# Design review: an antibody Fv against GspB

The starting design is an antibody Fv that lays its CDR-H3 along a strand of general secretion pathway protein GspB. All structures and binding outcomes here come from computation, not measurement.

Target sequence: MILEVLVYSERASERLVFISGQKYVEGQRVDGKFVLEAITEEGALLSHEGQRLLLSPRLNPYRPAGRAR

Starting design: VH: QVQLQQSGPGLVKPSQTLSLTCGISGDSISKKGQYWNWLRQSPSRGLEWLGRTDAYEGPDNDYAVSMKSRITINPDTSRNQFSLQLNSVTPEDTAVYYCARVDRKIFVRPNELFDVWGRGTLVTVSS VL: QSVLTQPPSASGTPGQRVTISCSGSSSIIGSRNANWYQQVPGKPPKLLIYYNELRQSGVSDRFSGSKSGTSASLAISGLQSEDEADYYCEAFDLSLGEAVFGGGTKLTVL

A model of the two together, with the target as the first chain:
Amino acid sequence: MILEVLVYSERASERLVFISGQKYVEGQRVDGKFVLEAITEEGALLSHEGQRLLLSPRLNPYRPAGRAR
Amino acid sequence: QVQLQQSGPGLVKPSQTLSLTCGISGDSISKKGQYWNWLRQSPSRGLEWLGRTDAYEGPDNDYAVSMKSRITINPDTSRNQFSLQLNSVTPEDTAVYYCARVDRKIFVRPNELFDVWGRGTLVTVSS
Amino acid sequence: QSVLTQPPSASGTPGQRVTISCSGSSSIIGSRNANWYQQVPGKPPKLLIYYNELRQSGVSDRFSGSKSGTSASLAISGLQSEDEADYYCEAFDLSLGEAVFGGGTKLTVL
């Protein structure tokens, strides 16, 4: 799963994510099994059978793939 | 509201160094996950991205391939500003120069979203 | 190095719908994002559309975006005189690791 877009807003109806090319809002299922519990400025919180996963924006997202750094 | 205030001379002679500063109000240069960018715009080449700095946990810079040999961007966290220096300028460097920010409430991979812009500074390179 | 190509001009009358195209190679536009900026003369660019279709906060729903293959489109419905501006597409070139911009389209409202 790759977090591609995260839009946070104080208005819950404006929050969204794109994960692996698919759009989701809070409460929807991701990959048929994870529940998207919350969209926050720190990332997308997913849960599955009591396990939690945070998909967070990468630090330095503009850093080119394949460049030495 | 976040605002970017640009300053610097508008006339530079060929072979000299172009130097500009972008001050930030309503935001912090050292916020995690933010990039602070310089761009320019000219009639002949349009809009061009020049480079960026990420000042979180120390400067981490990236420059356009065409600019790498001449460009420096420096964050100054104590003054909440960042600078552009472009060495050995020619008349082809004549452009309106902009500083710009990425809004951390919106993440797009790869992140190239310029949501807040300075007003622009026309820099003319002429003898 | 790939170039984003836009028509240099477009025009319409008030109330019409106009579309501005942006085309590039698959390494730029392919499965990746396109962003759109409006620039009123004498002002800096203003973000309108990001990730092909998402509208920036505060932007009228008269503005919409889409992508198909190596081409992106900005559409303006209900054209108004204040929409007269230059419009730029932008995308991230994965081979360069850099943002690249189209040449811009000057929109005239007749």

Numbering is sequential along each chain, and binder residues are marked VH or VL.

VH K105, F107 and R109 form backbone hydrogen bonds with target Y8, L6 and E4, respectively. Alongside, VL Y50, Y51 and L54 cover a hydrophobic patch of target V5, V7, L16 and F18. VH D60, VH D62 and VL E98 pair with arginines in the target's C-terminal tail, and VH R104 pairs with target E41.

## 1. VH Y35V, N111W and L113F

VH Y35 grazes target R63, while VH N111 and L113 make no consistent contact. The variant is predicted to bind more weakly. It cannot be placed reliably, so the cause is unclear.

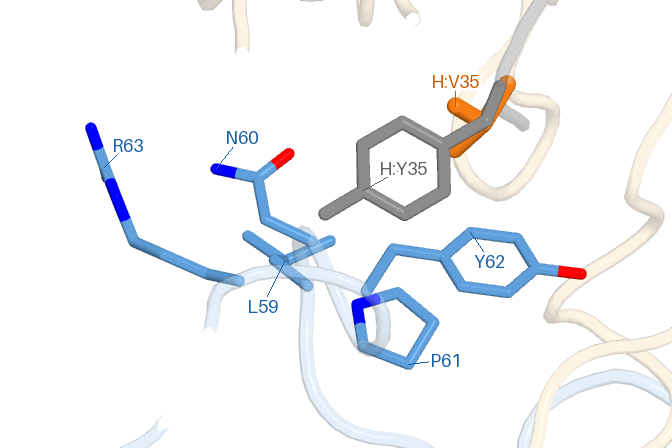
VH Y35V, overlaid on the parent pose near target L59 to R63, with the old side chain gray, the new orange and the target blue. Throughout, dashed lines are the polar contacts of just the one model drawn; the discussion ignores those that don't recur across predictions.

## 2. VH D60E, F107L and N111L

VH D60 forms salt bridges with target R63 and R69, VH F107 nestles against target L3 to L6 and P57, and VH N111 has no regular partner. The modelled interface deteriorates, leaving the pose uncertain. Leucine may fill the ring's space poorly, though its effect is not isolated.

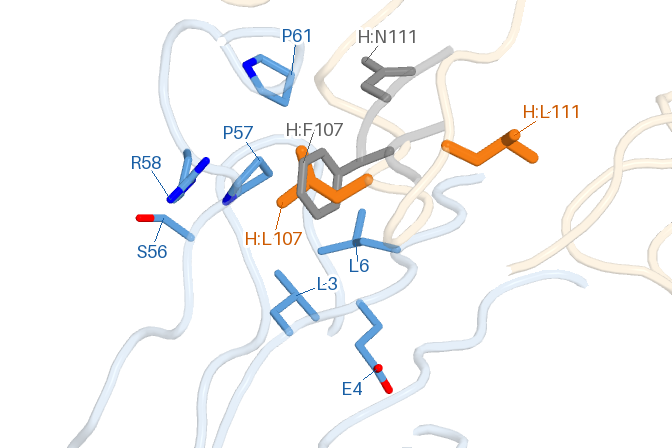
VH F107L and N111L, overlaid on the parent pose near target L3, L6 and P57.

## 3. VH F107G with VL A34V and F92W

VH F107 lies against the target strand, VL F92 brushes target Y62, and VL A34 lacks a stable contact. Predicted binding is much weaker, with no dependable pose. Glycine removes the ring and loosens the backbone, plausibly harming both packing and strand pairing.

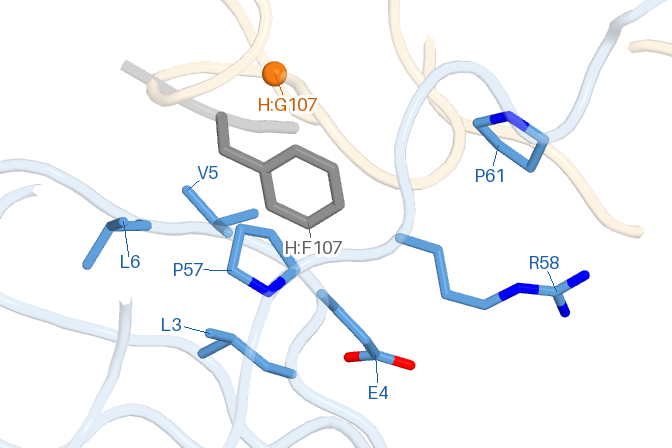
VH F107G beside target L3 to L6 and P57.

## 4. VH R104P, F107R and N111L

These substitutions replace the partner of target E41, the ring beside target L6 and an unengaged asparagine. The modelled interface deteriorates, and no clear pose emerges. Proline cannot keep the salt bridge, and arginine may bring charge into a nonpolar site.

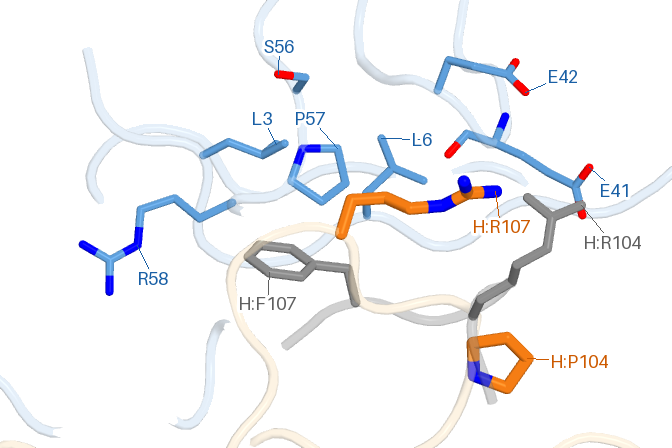
VH F107R and R104P, overlaid on the parent pose near target L6, E41 and P57.

## 5. VH F107L and V108I with VL Y51H

All three original residues touch target V5, and VL Y51 also meets target F18. This variant is predicted to bind more weakly. Its placement is uncertain, but shrinking two aromatic residues probably reduces hydrophobic coverage.

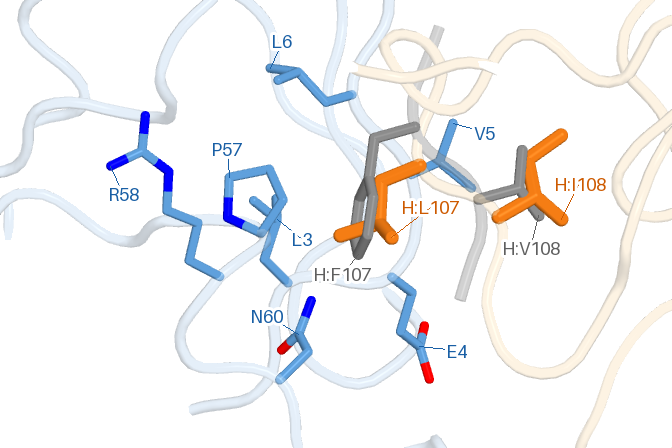
VH F107L and V108I near target V5, L6 and P57.

## 6. VH D60E, F107G and N111I

VH D60 holds the target's tail and VH F107 its strand, while VH N111 holds neither. The modelled interface deteriorates sharply, without a reliable pose. The loss exceeds that of the similar variant 2, suggesting that leucine at VH 107 preserves some packing that glycine cannot.

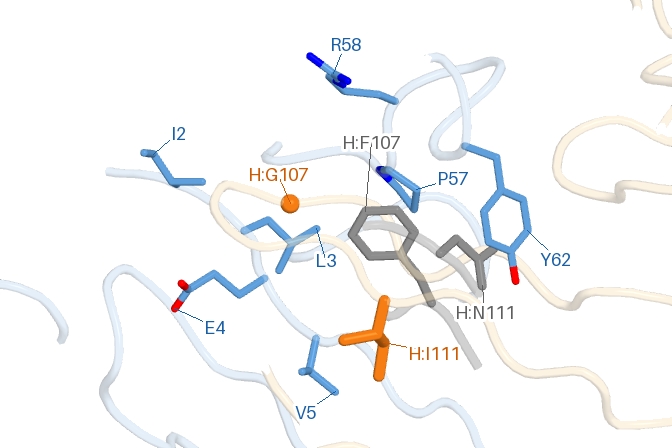
VH F107G and N111I, overlaid on the parent pose near target L3, P57 and Y62.

## 7. VH E57Y, P110F and N111L

None of the original residues touches the target consistently. The modelled interface improves greatly, and this variant becomes the parent sequence.

In a shifted pose, VH Y57 rests against target R58 and VH F110 against target Y62, while VH L111 remains unengaged. The two rings probably help by burying more of the target's loop, although the three substitutions cannot be credited separately.

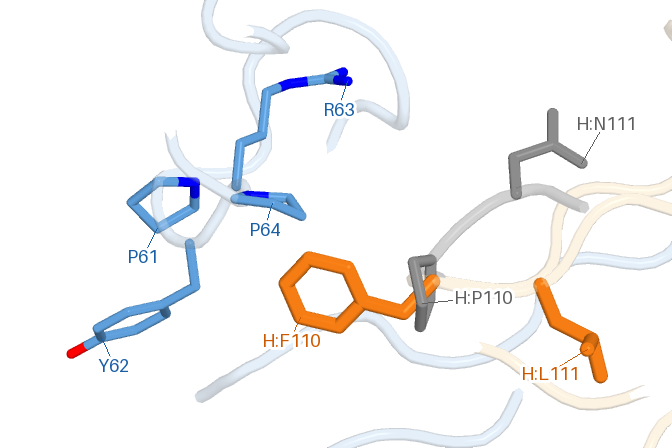
VH P110F and N111L near target P61 to P64.

## 8. VH R52W with VL Y50M

VH R52 sits near the similarly charged target R67, and VL Y50 covers target V7. Binding is predicted to be much weaker.

The tryptophan finds no lasting partner, the methionine only grazes target V7, and VH D62 loses its packing against target R67. These losses apparently outweigh any relief of charge repulsion.

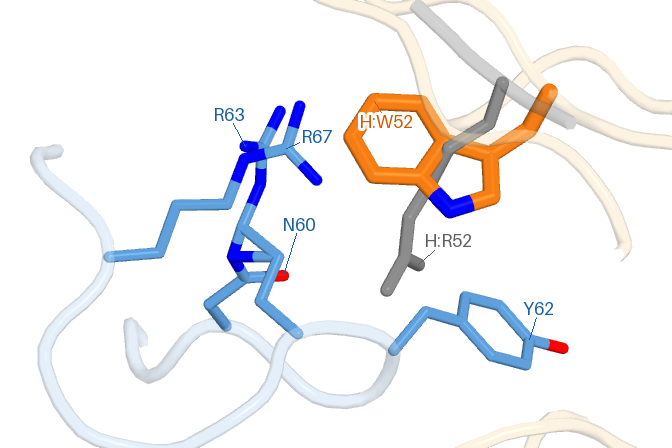
VH R52W near target Y62, R63 and R67.

## 9. VH I106L, F107L and R109L

VH I106 touches target V7, VH F107 touches target L3, E4, L6 and P57, and VH R109 touches target I2, E4 and Y62. With three leucines, the modelled interface deteriorates markedly. No pose is trustworthy, but hydrophobicity alone seems insufficient along this strand.

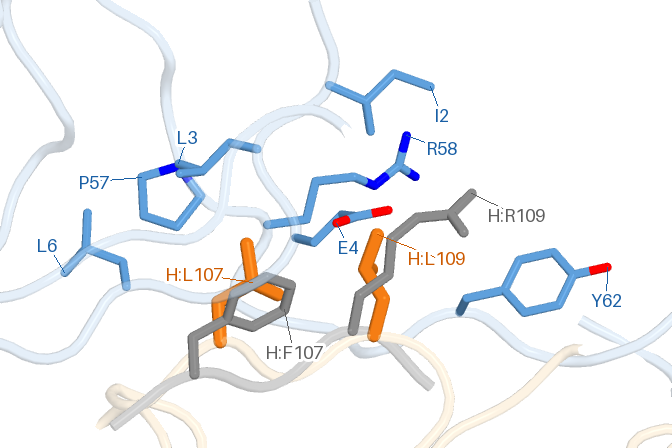
VH F107L and R109L near target I2, E4, L6 and Y62.

## 10. VH F110M with VL L54V and L94G

VH F110 contacts target Y62, VL L54 contacts target L16, and VL L94 has no regular partner. The variant is predicted to bind more weakly.

The pose moves, and VL V54 meets target F18 instead. VH M110 only skims target Y62, which also loses its packing with VH R109. Poorer coverage of that tyrosine is one likely cost.

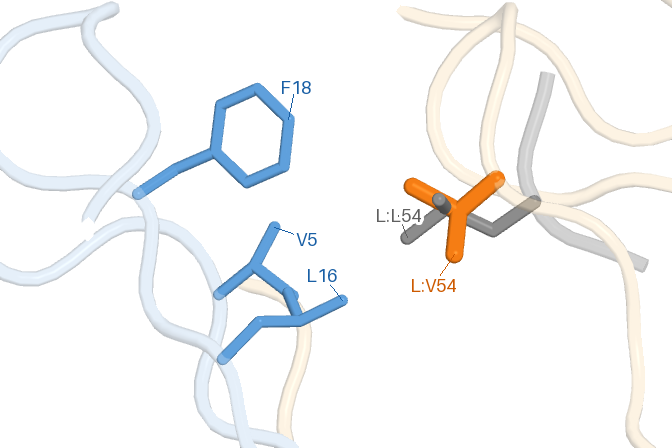
VL L54V near target V5, L16 and F18.

## 11. VH F107W with VL F92I

VH F107 sits among target L3, E4, L6 and P57, while VL F92 now lacks a consistent contact. The variant is predicted to bind more tightly and becomes the parent sequence.

VH W107 keeps the backbone bond to target L6 and lies against target L3, E4, V5 and P57. The pose adjusts, pairing VH D54 with target R69 but bringing VH R52 near target R63. The larger ring may fill the site better, though VL I92, still without a partner, could contribute indirectly.

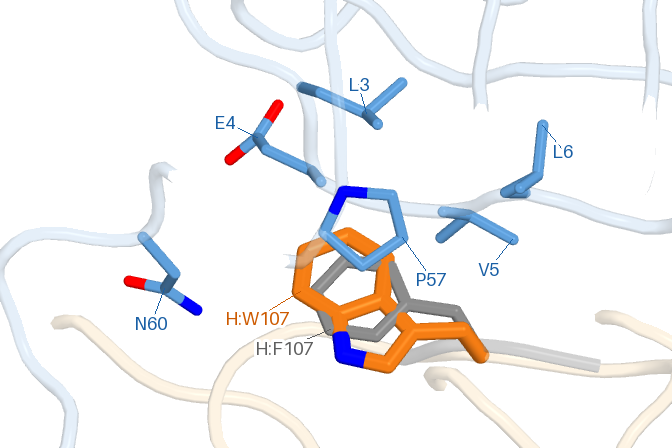
VH F107W beside target L3 to L6 and P57.

## 12. VH K32D, Y57I and I106F

VH K32 is unengaged, VH Y57 now brushes target R69, and VH I106 rests on target V7. The modelled interface deteriorates substantially.

VH F106 still meets target V7, but neither VH D32 nor I57 holds a contact. Target E41 trades its salt bridge from VH R104 to VH K105, and VH R104 ends up near target R69. That repulsion may contribute.

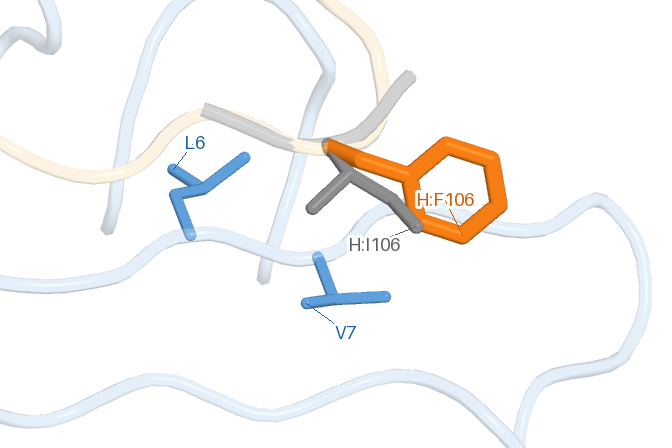
VH I106F beside target L6 and V7.

## 13. VH D60S with VL L54G

VH D60 pairs with target R69, and VL L54 covers target L16 and F18. This variant is predicted to bind far more weakly.

Neither replacement keeps those contacts, and the bridge from VH R104 to target E41 also goes. VL E53 reaches target F18, but a charged residue is probably a poor stand-in for leucine.

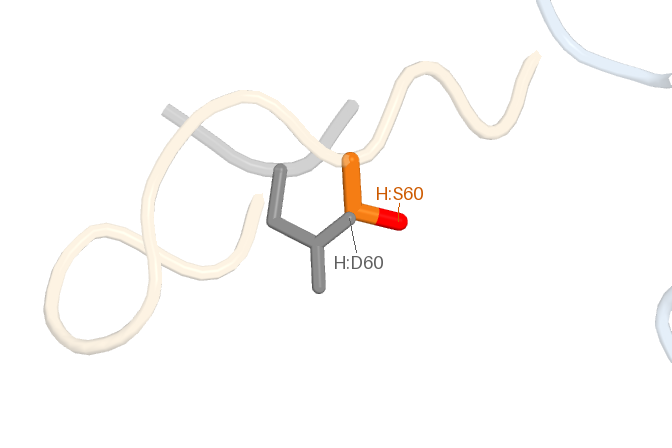
VH D60S, with the parent overlaid on the new pose and no target residue near enough to draw.

## 14. VH K105Y, I106V and W107K

VH K105 contacts target Y8, VH I106 contacts target V7, and VH W107 spans target L3 to V5 and P57. The modelled interface deteriorates severely.

The backbone bonds and target V7 contact survive, and VH Y105 also reaches target E41. However, VH K107 packs only against target P57 and L59, and VH D54 and D60 both release target R69. Strand pairing alone seems unable to offset the lost ring and salt bridges.

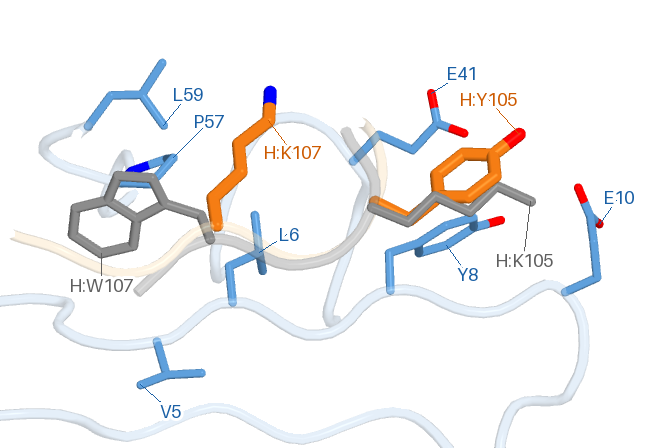
VH W107K and K105Y near target L6, Y8, E41, P57 and L59.

## 15. VH K105R, R109Y and L113V

VH K105 lies against target Y8 and VH R109 against target I2 and E4, while VH L113 has no stable contact. The modelled interface improves, making this the parent sequence.

Both backbone bonds persist. VH R105 adds contact with target E41, and VH Y109 touches target E4, R58 and P61. VH W107 gains target R58 and VL G97 hydrogen-bonds to target R63, although VH I106 leaves target V7. Gripping strand and loop together may explain the gain.

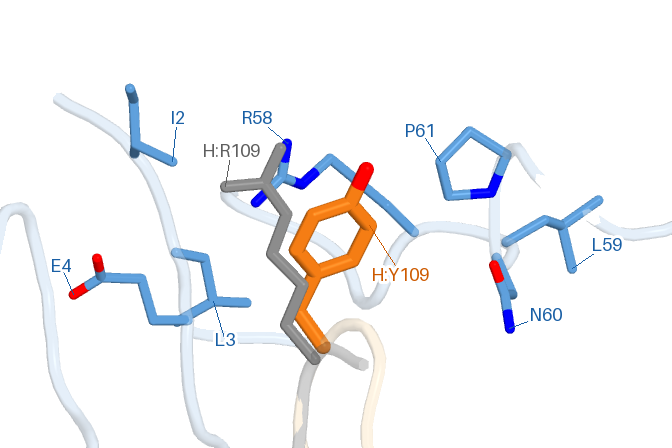
VH R109Y near target E4, R58 and P61.

## 16. VH G58N and I106L with VL L94M

VH G58 is unengaged, VH I106 grazes target L6, and VL L94 contacts target Y62. Predicted binding becomes much weaker.

VL M94 meets target P64 instead, and the other replacements make little contact. The shifted pose gains interactions with target E41 and R67, but separates VH Y109 from target R58, VL L54 from target L16 and VL G97 from target R63. These scattered losses probably dominate.

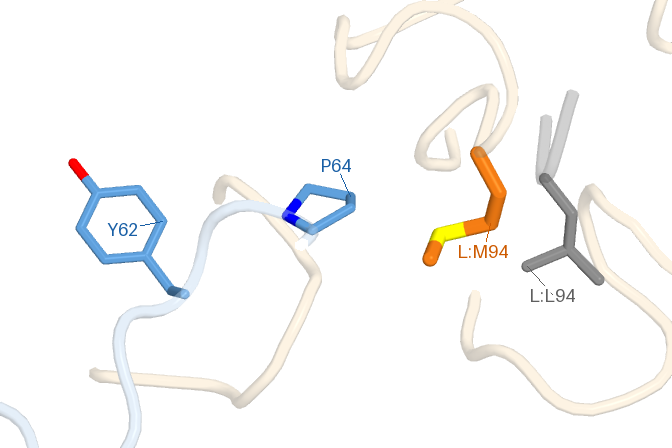
VL L94M near target Y62 and P64.

## The resulting design

Variant 15 is the best overall, with a confidently modelled interface and much tighter predicted binding than the start. It carries VH E57Y, K105R, F107W, R109Y, P110F, N111L and L113V, plus VL F92I.

Final sequence: VH: QVQLQQSGPGLVKPSQTLSLTCGISGDSISKKGQYWNWLRQSPSRGLEWLGRTDAYYGPDNDYAVSMKSRITINPDTSRNQFSLQLNSVTPEDTAVYYCARVDRRIWVYFLEVFDVWGRGTLVTVSS VL: QSVLTQPPSASGTPGQRVTISCSGSSSIIGSRNANWYQQVPGKPPKLLIYYNELRQSGVSDRFSGSKSGTSASLAISGLQSEDEADYYCEAIDLSLGEAVFGGGTKLTVL

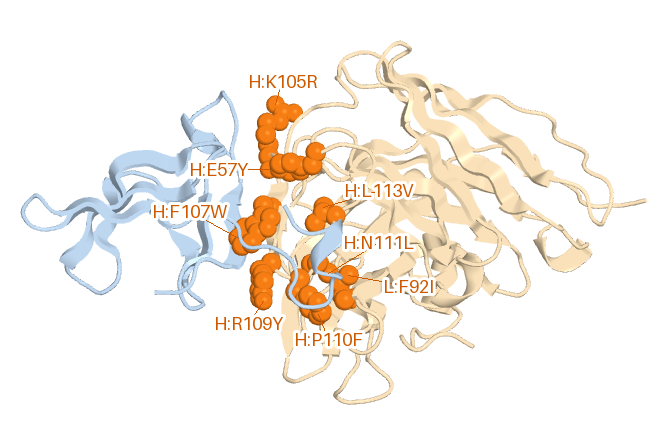
The final complex, with the target pale blue, the binder pale orange and side chains changed from the start as orange spheres.

## What GspB wants from a binder

The predictions favor a CDR-H3 whose backbone at VH 105, 107 and 109 pairs with target Y8, L6 and E4. They favor a large aromatic at VH 107, tryptophan in the best design, and further rings at VH 109 and 110 to cover the target loop from R58 to Y62.

Around this core, they favor tyrosines at VL 50 and 51 and leucine at VL 54 over the hydrophobic patch. Acidic VH 54, 60 and 62 complement target R69 and R63, while arginine at VH 104 complements target E41.

They disfavor glycine, leucine or a positive charge at VH 107, smaller residues over the hydrophobic patch, and loss of the bridges to target R69. Every variant altering VH I106 also fares much worse. Because substitutions always come in groups, each single-position preference remains an inference.